User: The target is a glyoxalase/bleomycin resistance protein/dioxygenase domain from Rhodobacterales: MAEPVTKTVTVPLTPERAFRLFTEEMASWWPLDRHAVSAEDGGAKDVTVPAEIGAQIFETTPSGKKVPWGRVTEHRPGHRFATSWHPGRPEAEATQVEVTFDAVADGTRVTLVHSGWQALGAQQTSLRDQYQNGWDTVFVQLFAAQARRCALEPTH

The starting minibinder is: VSLFYYFSLFFSPDDIPERYRRYLRIKKKYFEIKENGGKVDEELERRYRSRKEFFDEYFELKQ

Predicted starting complex, target first:
């Protein structure tokens, strides 16, 4: 059974702001040209992360099609976000992504855990290893860089 | 090719042969129209160009 992937960053934002950046503002930092179901067809124009439990996370293609990535299983602003995760795969093959937000002295520690690899059967090790490396780019580098940019903006 | 970089989080290597075959069918349609003096519509042009760029990058990164 493949072990969970765990990644942690500390960002200079409040937990509530980091939560919004991770969820509502995912399109501002997610590399939609390559890391999308539609990548071979020019990438996605947008990604939507809803607040409602059971609602789908989805990308939107240039033609306006919605392509699911998963379903929200937990939505606690400033604390915890969780979703099933099956981009490009049937929902029966879904893994689980969980993100927690913990206040620290100089910002927020954001921890991403990707687990449930057994749903992928024979492919679980190869896909887990793919995400081990991919989350370094998407989460550790790109999310954190966008969080640092957001920290330089005036609040209302 | 960086050992720490994967091309896309959403593509298993197992899916690549079938996706590449789809690209070759699009490419064939594109060039058949061009060679016969026909007009390639904007959507076919976009699909061919996008998939060409995708697979050119994929094979450049893979060892």
């Amino acid at each position: 059974m493949a072990e969970p992937v765990t990644k942690t960053v500390t960002v200079p934002l409040t937990p509530e702001r980091a939560f919004r950046l991770f969820t509502e503002e995912m399109a501002s930092w997610w590399p939609l040209d390559r890391h999308a179901v539609s990548a071979e067809d020019g990438g996605a124009k947008d990604v939507t992360v809803p607040a409602e439990i059971g609602a789908q996370i989805f990308e939107t293609t240039p033609s306006g099609k919605k392509v699911p990535w998963g379903r929200v299983t937990e939505h606690r602003p400033g604390h915890r976000f969780a979703t099933s995760w099956h981009p490009g795969r049937p929902e029966a093959e879904a893994t689980q992504v969980e993100v927690t937000f913990d206040a620290v002295a100089d910002g927020t520690r954001v921890t991403l855990v990707h687990s449930g690899w057994q749903a992928l059967g024979a492919q679980q090790t190869s896909l887990r290893d793919q995400y081990q490396n991919g989350w370094d780019t998407v989460f550790v580098q790109l999310f954190a860089a966008q969080a640092r940019r957001c920290a330089l903006e005036p609040t209302h | 090719v960086s050992l720490f970089y994967y091309f896309s989080l959403f593509f298993s290597p197992d899916d690549i042969p079938e996706r590449y075959r789809r690209y070759l069918r699009i490419k064939k349609k594109y060039f058949e129209i061009k060679e016969n003096g026909g007009k390639v519509d904007e959507e076919l042009e976009r699909r061919y160009r996008s998939r060409k760029e995708f697979f050119d990058e994929y094979f450049e990164l893979k060892q």

Where is the site?

Expert: It includes the target's aromatic Trp30, Tyr131 and Trp135, acidic Glu40 and Asp41, and polar Gln123, Ser126 and Gln130. The starting binder has no reliable placement there. All structures and outcomes here are model predictions, so experiments might disagree.

User: Do the binder replacements p.Ser8Val and p.Arg51His favour predicted binding or disfavour it?

Expert: They disfavour it. Loop position 8 loses a hydroxyl and position 51, in the second helix, loses a dependable positive charge. Neither design docks convincingly, so contacts offer no explanation.

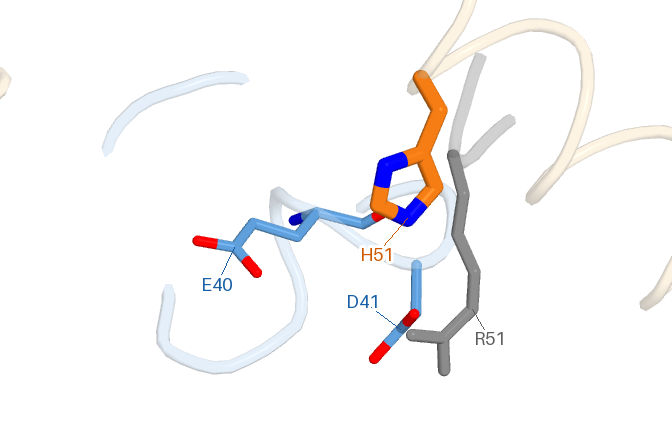
Replacement p.Arg51His with target Glu40 and Asp41, showing the old side chain in gray, the new in orange and the target's residues in blue. Each close-up shows one of several predicted models, with close polar atoms joined by dashes; the text follows the consensus of the predictions, so the two can differ.

User: Is predicted binding preserved with p.Phe10Tyr and p.Ser12Asn?

Expert: No, it's reduced. These loop replacements add a hydroxyl to a ring and swap a small alcohol for an amide, and the placement stays uncertain.

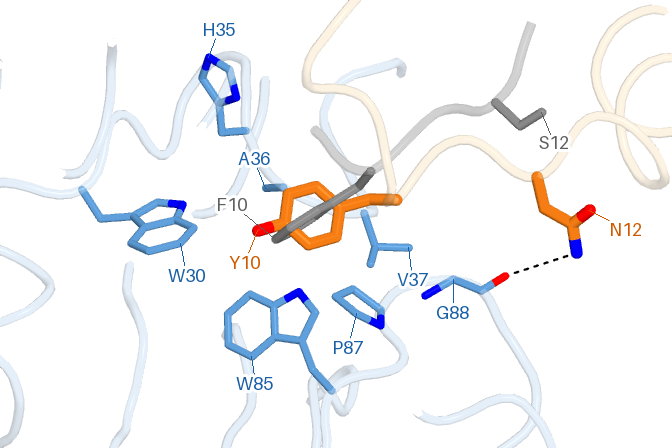
Replacements p.Phe10Tyr and p.Ser12Asn with target Trp30, His35, Val37 and Trp85.

User: Is the p.Phe4Ala, p.Phe7Ala, p.Ser50Ile variant predicted to be better, worse or the same as the running best?

Expert: Worse. The loop loses two rings and the second helix gains a branched side chain, still without a trustworthy fit.

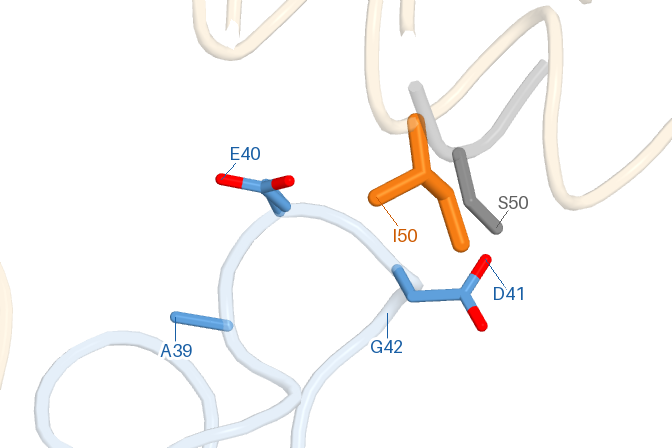
Replacement p.Ser50Ile with target Ala39, Glu40, Asp41 and Gly42.

User: Assess whether p.Phe11Tyr, p.Arg19Glu and p.Phe54Met damage binding.

Expert: They do; predicted binding suffers. They add a loop hydroxyl, reverse a charge in the first helix and remove a ring from the second. With docking unresolved, the cause is unclear.

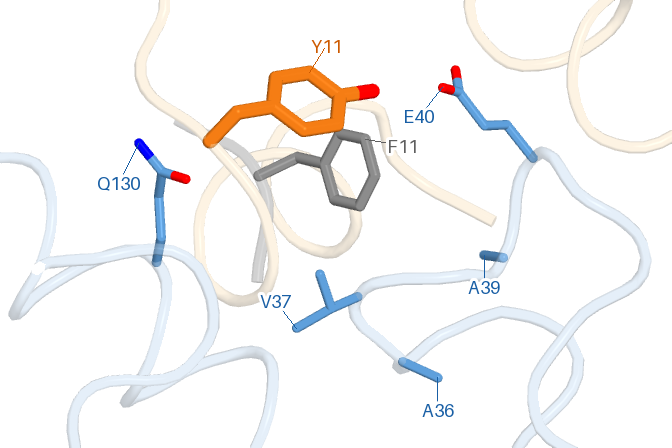
Replacement p.Phe11Tyr with target Val37, Glu40 and Gln130.

User: Would ordering p.Leu9Val, p.Ser50Asp and p.Phe54Tyr give me a better binder?

Expert: No, a worse one is expected. Loop residue 9 shrinks and the second helix becomes more polar, with no dependable contacts to interpret. The starting design remains the running best.

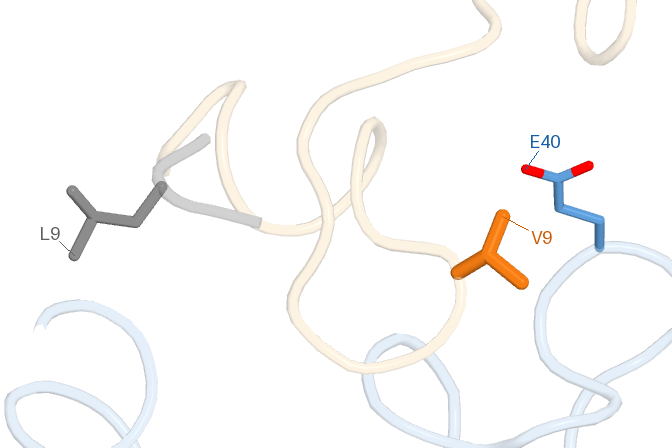
Replacement p.Leu9Val with target Glu40, the old binder laid onto the new pose.

User: Do p.Tyr6His and p.Leu9Met favour binding or disfavour it?

Expert: They favour it in the prediction, and this becomes the running best. The previously unplaced binder now docks. Its Met9 nestles among target Trp30, His35, Tyr131, Gly134, Trp135 and Val138, with a backbone hydrogen bond to His35, which binder His6 only grazes. Flexible methionine plausibly suits this aromatic pocket, though the replacements can't be credited separately.

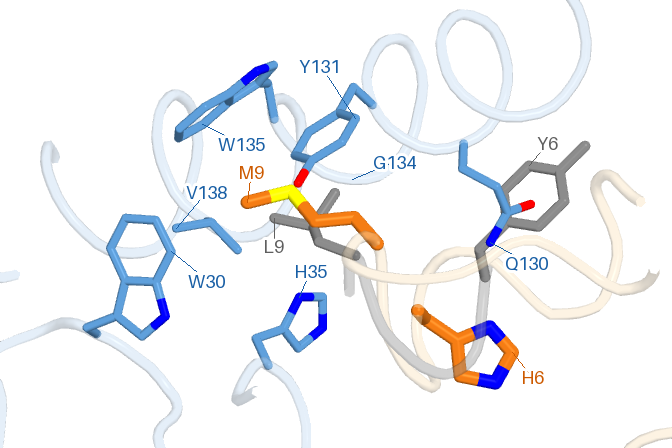
Replacements p.Leu9Met and p.Tyr6His with target Trp30, His35, Tyr131 and Trp135.

User: Is predicted binding preserved with p.Ser8Phe and p.Ser12Asp?

Expert: No, it's reduced. Binder Ser8 hydrogen-bonds to the backbone of target Arg34, whereas Phe8 just leans against Arg34 and Ala39. Binder Asp12 still touches target Leu127 but loses serine's hydrogen bond to Ser126. Either loss could matter.

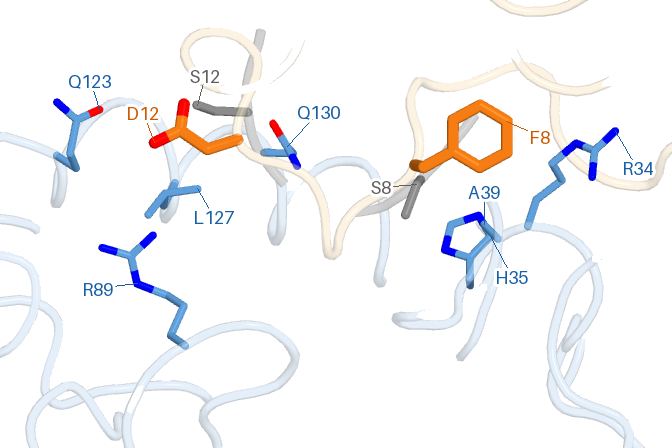
Replacements p.Ser8Phe and p.Ser12Asp with target Arg34, Ala39 and Leu127.

User: How does p.His6Asp, p.Asp14Glu, p.Asp15Glu compare with the running best?

Expert: About the same, as modelled, so it isn't kept. Binder Asp6 trades a glancing contact with target His35 for contact with Asn133 and a hydrogen bond to Thr137. In the first helix, residue 14 still skims target Gln123 and Ser126, while residue 15 keeps its salt bridge to Arg89 but loses its hydrogen bond to Gln123. Gains and losses may cancel.

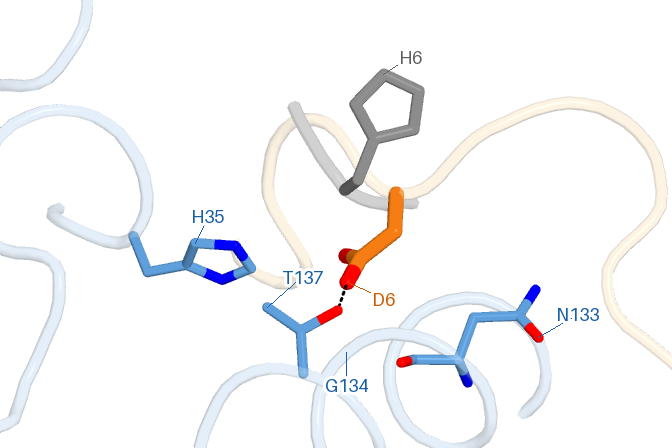
Replacement p.His6Asp with target His35, Asn133 and Thr137.

User: Assess whether p.Asp14Lys and p.Arg22Lys damage binding.

Expert: They don't; predicted binding is stable, and the running best stands. Binder Lys14 reaches further than aspartate, resting on target Gln123 and hydrogen-bonding to the Ala122 backbone. Binder Lys22 gives up arginine's faint contact with target Glu40. Position 14 apparently tolerates either charge.

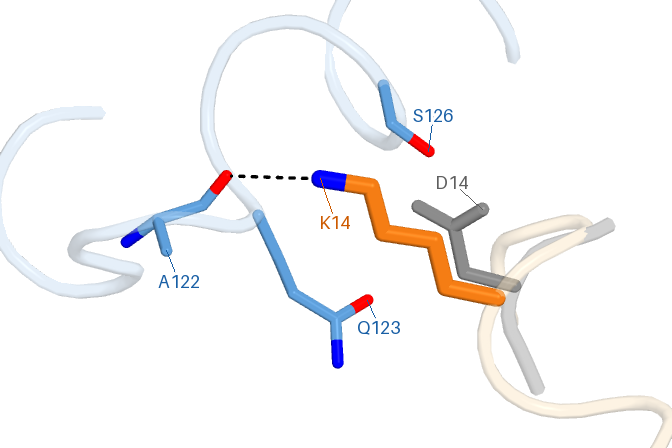
Replacement p.Asp14Lys with target Ala122, Gln123 and Ser126.

User: Would ordering p.Phe7Leu, p.Ser8Asp and p.Arg51Glu give me a better binder?

Expert: No, a far worse one is predicted, with no reliable docking. In the running best, binder Phe7 and Ser8 engage target Arg34, and binder Arg51 forms salt bridges with target Glu40 and Asp41. Glutamate would probably repel those acids, though the loop replacements may contribute.

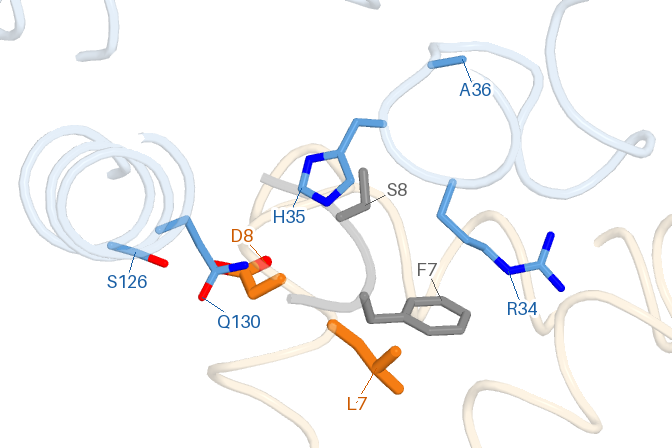
Replacements p.Ser8Asp and p.Phe7Leu with target Arg34, His35 and Gln130, the variant laid onto the earlier design's pose.

User: Do p.Met9Phe and p.Asp15Glu favour predicted binding or disfavour it?

Expert: They disfavour it. Binder Phe9 occupies methionine's pocket but loses the backbone hydrogen bond to target His35, and binder Glu15 again drops the bond to target Gln123. Since Glu15 appeared in a neutral variant, the rigid ring is the likelier cause.

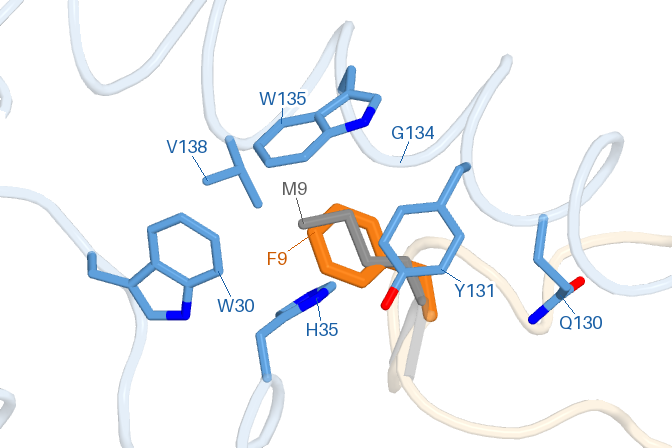
Replacement p.Met9Phe with target Trp30, His35, Tyr131 and Trp135.

User: Is predicted binding preserved with p.Phe4Ser and p.Phe11Trp?

Expert: No, it's reduced, and the placement becomes uncertain. Binder Phe4 brushes target Gln130, and the Phe11 backbone hydrogen-bonds to it. A bulkier ring or the loss of a hydrophobic residue might unsettle the loop.

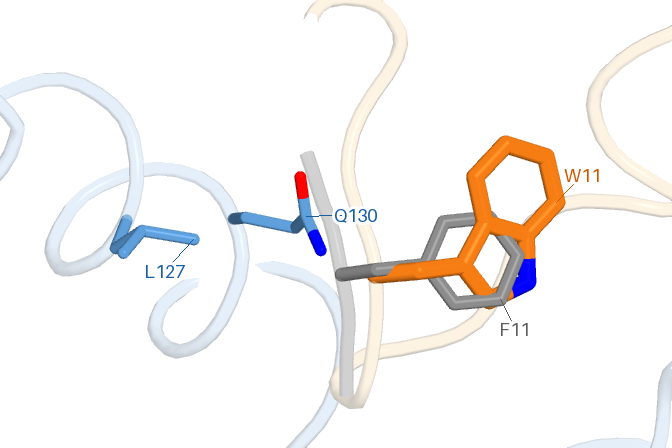
Replacement p.Phe11Trp with target Leu127 and Gln130.

User: Is p.Phe7Val with p.Ser8Ala better, worse or the same?

Expert: About the same in the prediction, so it isn't adopted. Binder Phe7's packing against target Arg34 and Ser8's hydrogen bonds to Arg34 and Gln130 give way to light contacts. Those interactions seem dispensable, so the earlier setbacks at position 8 may reflect size, charge or the accompanying replacements.

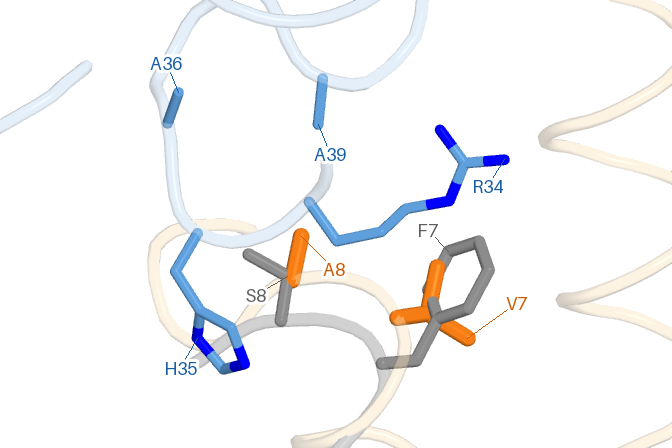
Replacements p.Ser8Ala and p.Phe7Val with target Arg34, His35 and Ala39.

User: Assess whether p.Asp14Glu, p.Arg47Ser and p.Ser50Ala damage binding.

Expert: They don't; predicted binding improves greatly, making this the running best. Binder Ser47 hydrogen-bonds to target Asp41, where arginine had no lasting contact, and Ala50 sits against Asp41 as serine did. Binder Glu14 turns light contacts into packing with target Gln123 and a hydrogen bond to Ser126.

Elsewhere, binder Arg46 gains target Gly42 and Pro62, and binder Ser12 bonds to target Gln123, while binder Phe7 and Phe54 lose contacts. Small side chains may let the second helix settle differently, but no replacement is isolated.

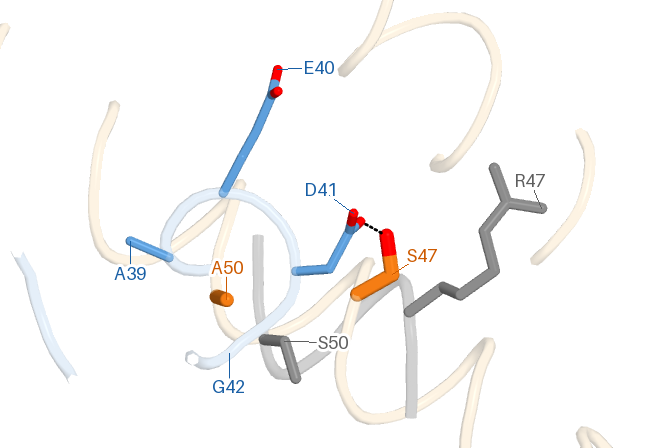
Replacements p.Ser50Ala and p.Arg47Ser with target Ala39, Glu40, Asp41 and Gly42.

User: Would ordering p.Ser12Asp and p.Arg49Phe give me a better binder?

Expert: No, a worse one is expected. Binder Asp12 keeps serine's hydrogen bonds to target Gln123 and Ser126 but fits less snugly against Ser126. Binder Glu14 loses its bond to that serine, and Tyr5 leaves target Gln130 and Asn133. Neither residue at binder position 49 holds a target contact.

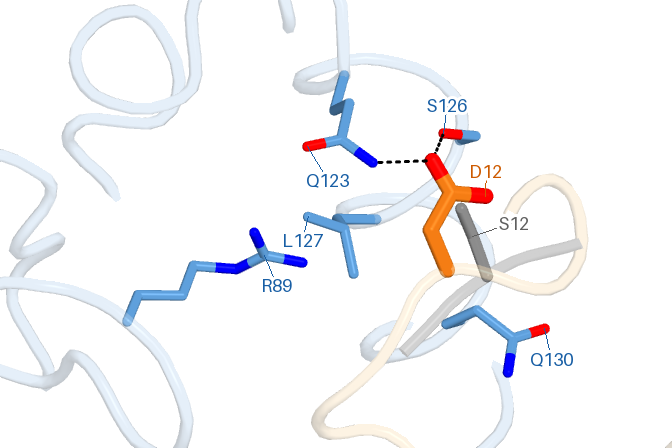
Replacement p.Ser12Asp with target Gln123, Ser126 and Leu127.

User: Do p.Met9Tyr, p.Asp15Gln and p.Arg19Ala favour predicted binding or disfavour it?

Expert: They strongly disfavour it, and no credible docking remains. The binder gives up its pocket-filling methionine, an aspartate bonded to target Gln123, and Arg19's salt bridge to target Glu40. Any of these could be responsible.

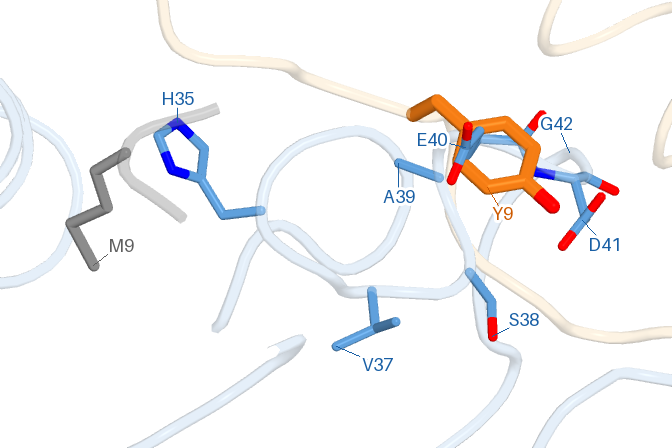
Replacement p.Met9Tyr with target His35, Val37 and Glu40, the variant laid onto the earlier design's pose.

User: Is predicted binding preserved with p.Phe4Leu and p.Ser12Asp?

Expert: No, it's reduced. Binder Leu4 grazes target Gln130 as phenylalanine does. With Asp12, binder Glu14 again loses its bond to target Ser126 and Tyr5 its packing with Gln130. Every Asp12 variant so far fares worse, suggesting that its charge or bulk disturbs this polar patch.

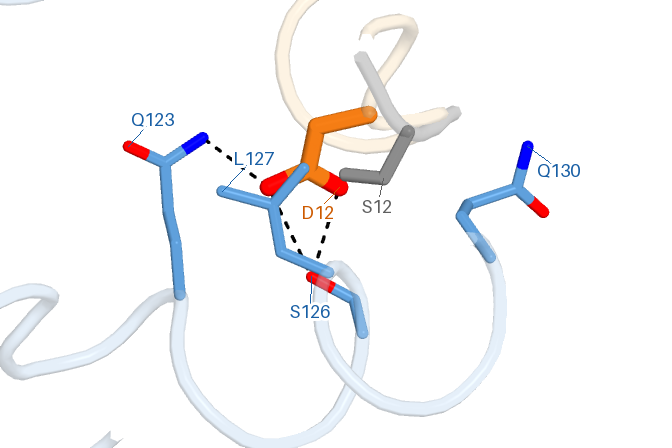
Replacement p.Ser12Asp with target Gln123, Ser126, Leu127 and Gln130.

User: How does p.Val1Gly with p.Phe4Leu compare with the running best?

Expert: It's predicted to be better and becomes the running best. Binder residue 1 holds no contact either way and residue 4 still only brushes target Gln130, so contacts don't explain the gain. Leu4's presence here adds to the suspicion on Asp12 in the previous variant.

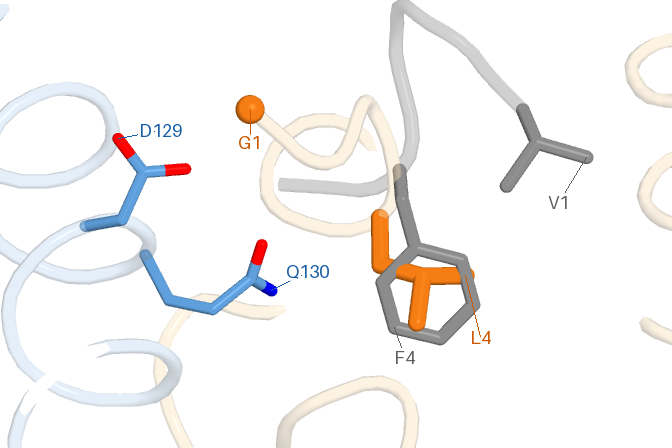
Replacements p.Phe4Leu and p.Val1Gly with target Asp129 and Gln130.

User: Assess whether p.Arg19Ala and p.Ala50Leu damage binding.

Expert: They do; predicted binding suffers badly and the placement becomes unreliable. Alanine cannot replace binder Arg19's salt bridge to target Glu40, and leucine may crowd target Asp41 where Ala50 fits. Both Ala19 variants fare far worse, although neither isolates it.

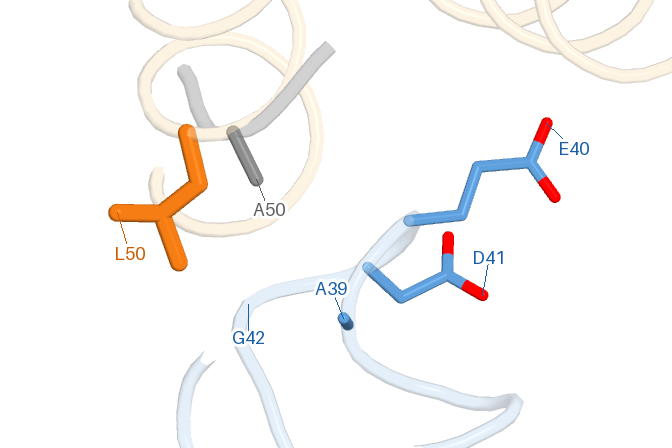
Replacement p.Ala50Leu with target Glu40, Asp41 and Gly42, the variant laid onto the earlier design's pose.

User: Which design is best overall?

Expert: The one carrying p.Val1Gly, p.Phe4Leu, p.Tyr6His, p.Leu9Met, p.Asp14Glu, p.Arg47Ser and p.Ser50Ala. It docks confidently and is predicted to bind far better than the start: GSLLYHFSMFFSPEDIPERYRRYLRIKKKYFEIKENGGKVDEELERSYRARKEFFDEYFELKQ

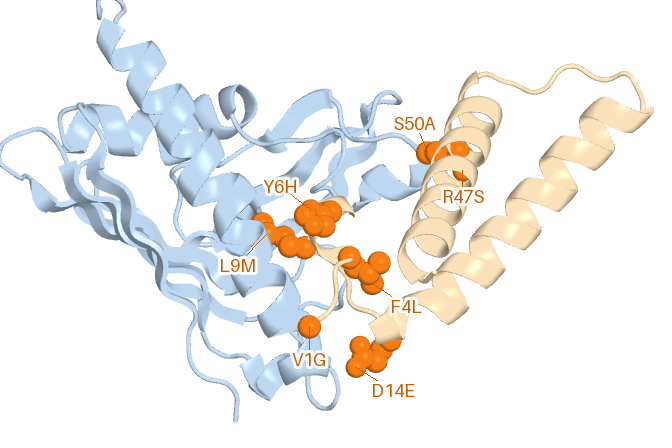
The final complex, with the target pale blue, the binder pale orange and side chains that differ from the start as orange spheres.

User: What does this target want from a binder?

Expert: The predictions favour a hydrophobic loop anchor, with flexible Met9 in the target's Trp30, Tyr131 and Trp135 pocket and Phe10 against target Val37, Trp69, Trp85 and Pro87. Backbone hydrogen bonds tie that loop to target Arg34, His35 and Gln130.

Around the anchor, they favour binder Ser12, Glu14 and Asp15 facing target Gln123, Ser126 and Arg89. Positive Arg19, Arg22 and Arg51 meet the target's acidic Glu40 and Asp41, with small Ser47 and Ala50 close against Asp41.

The changes to avoid, inferred from variants with several replacements, are rings at binder position 9, aspartate at 12, bulk or negative charge at 50, and loss of arginine at 19 or 51.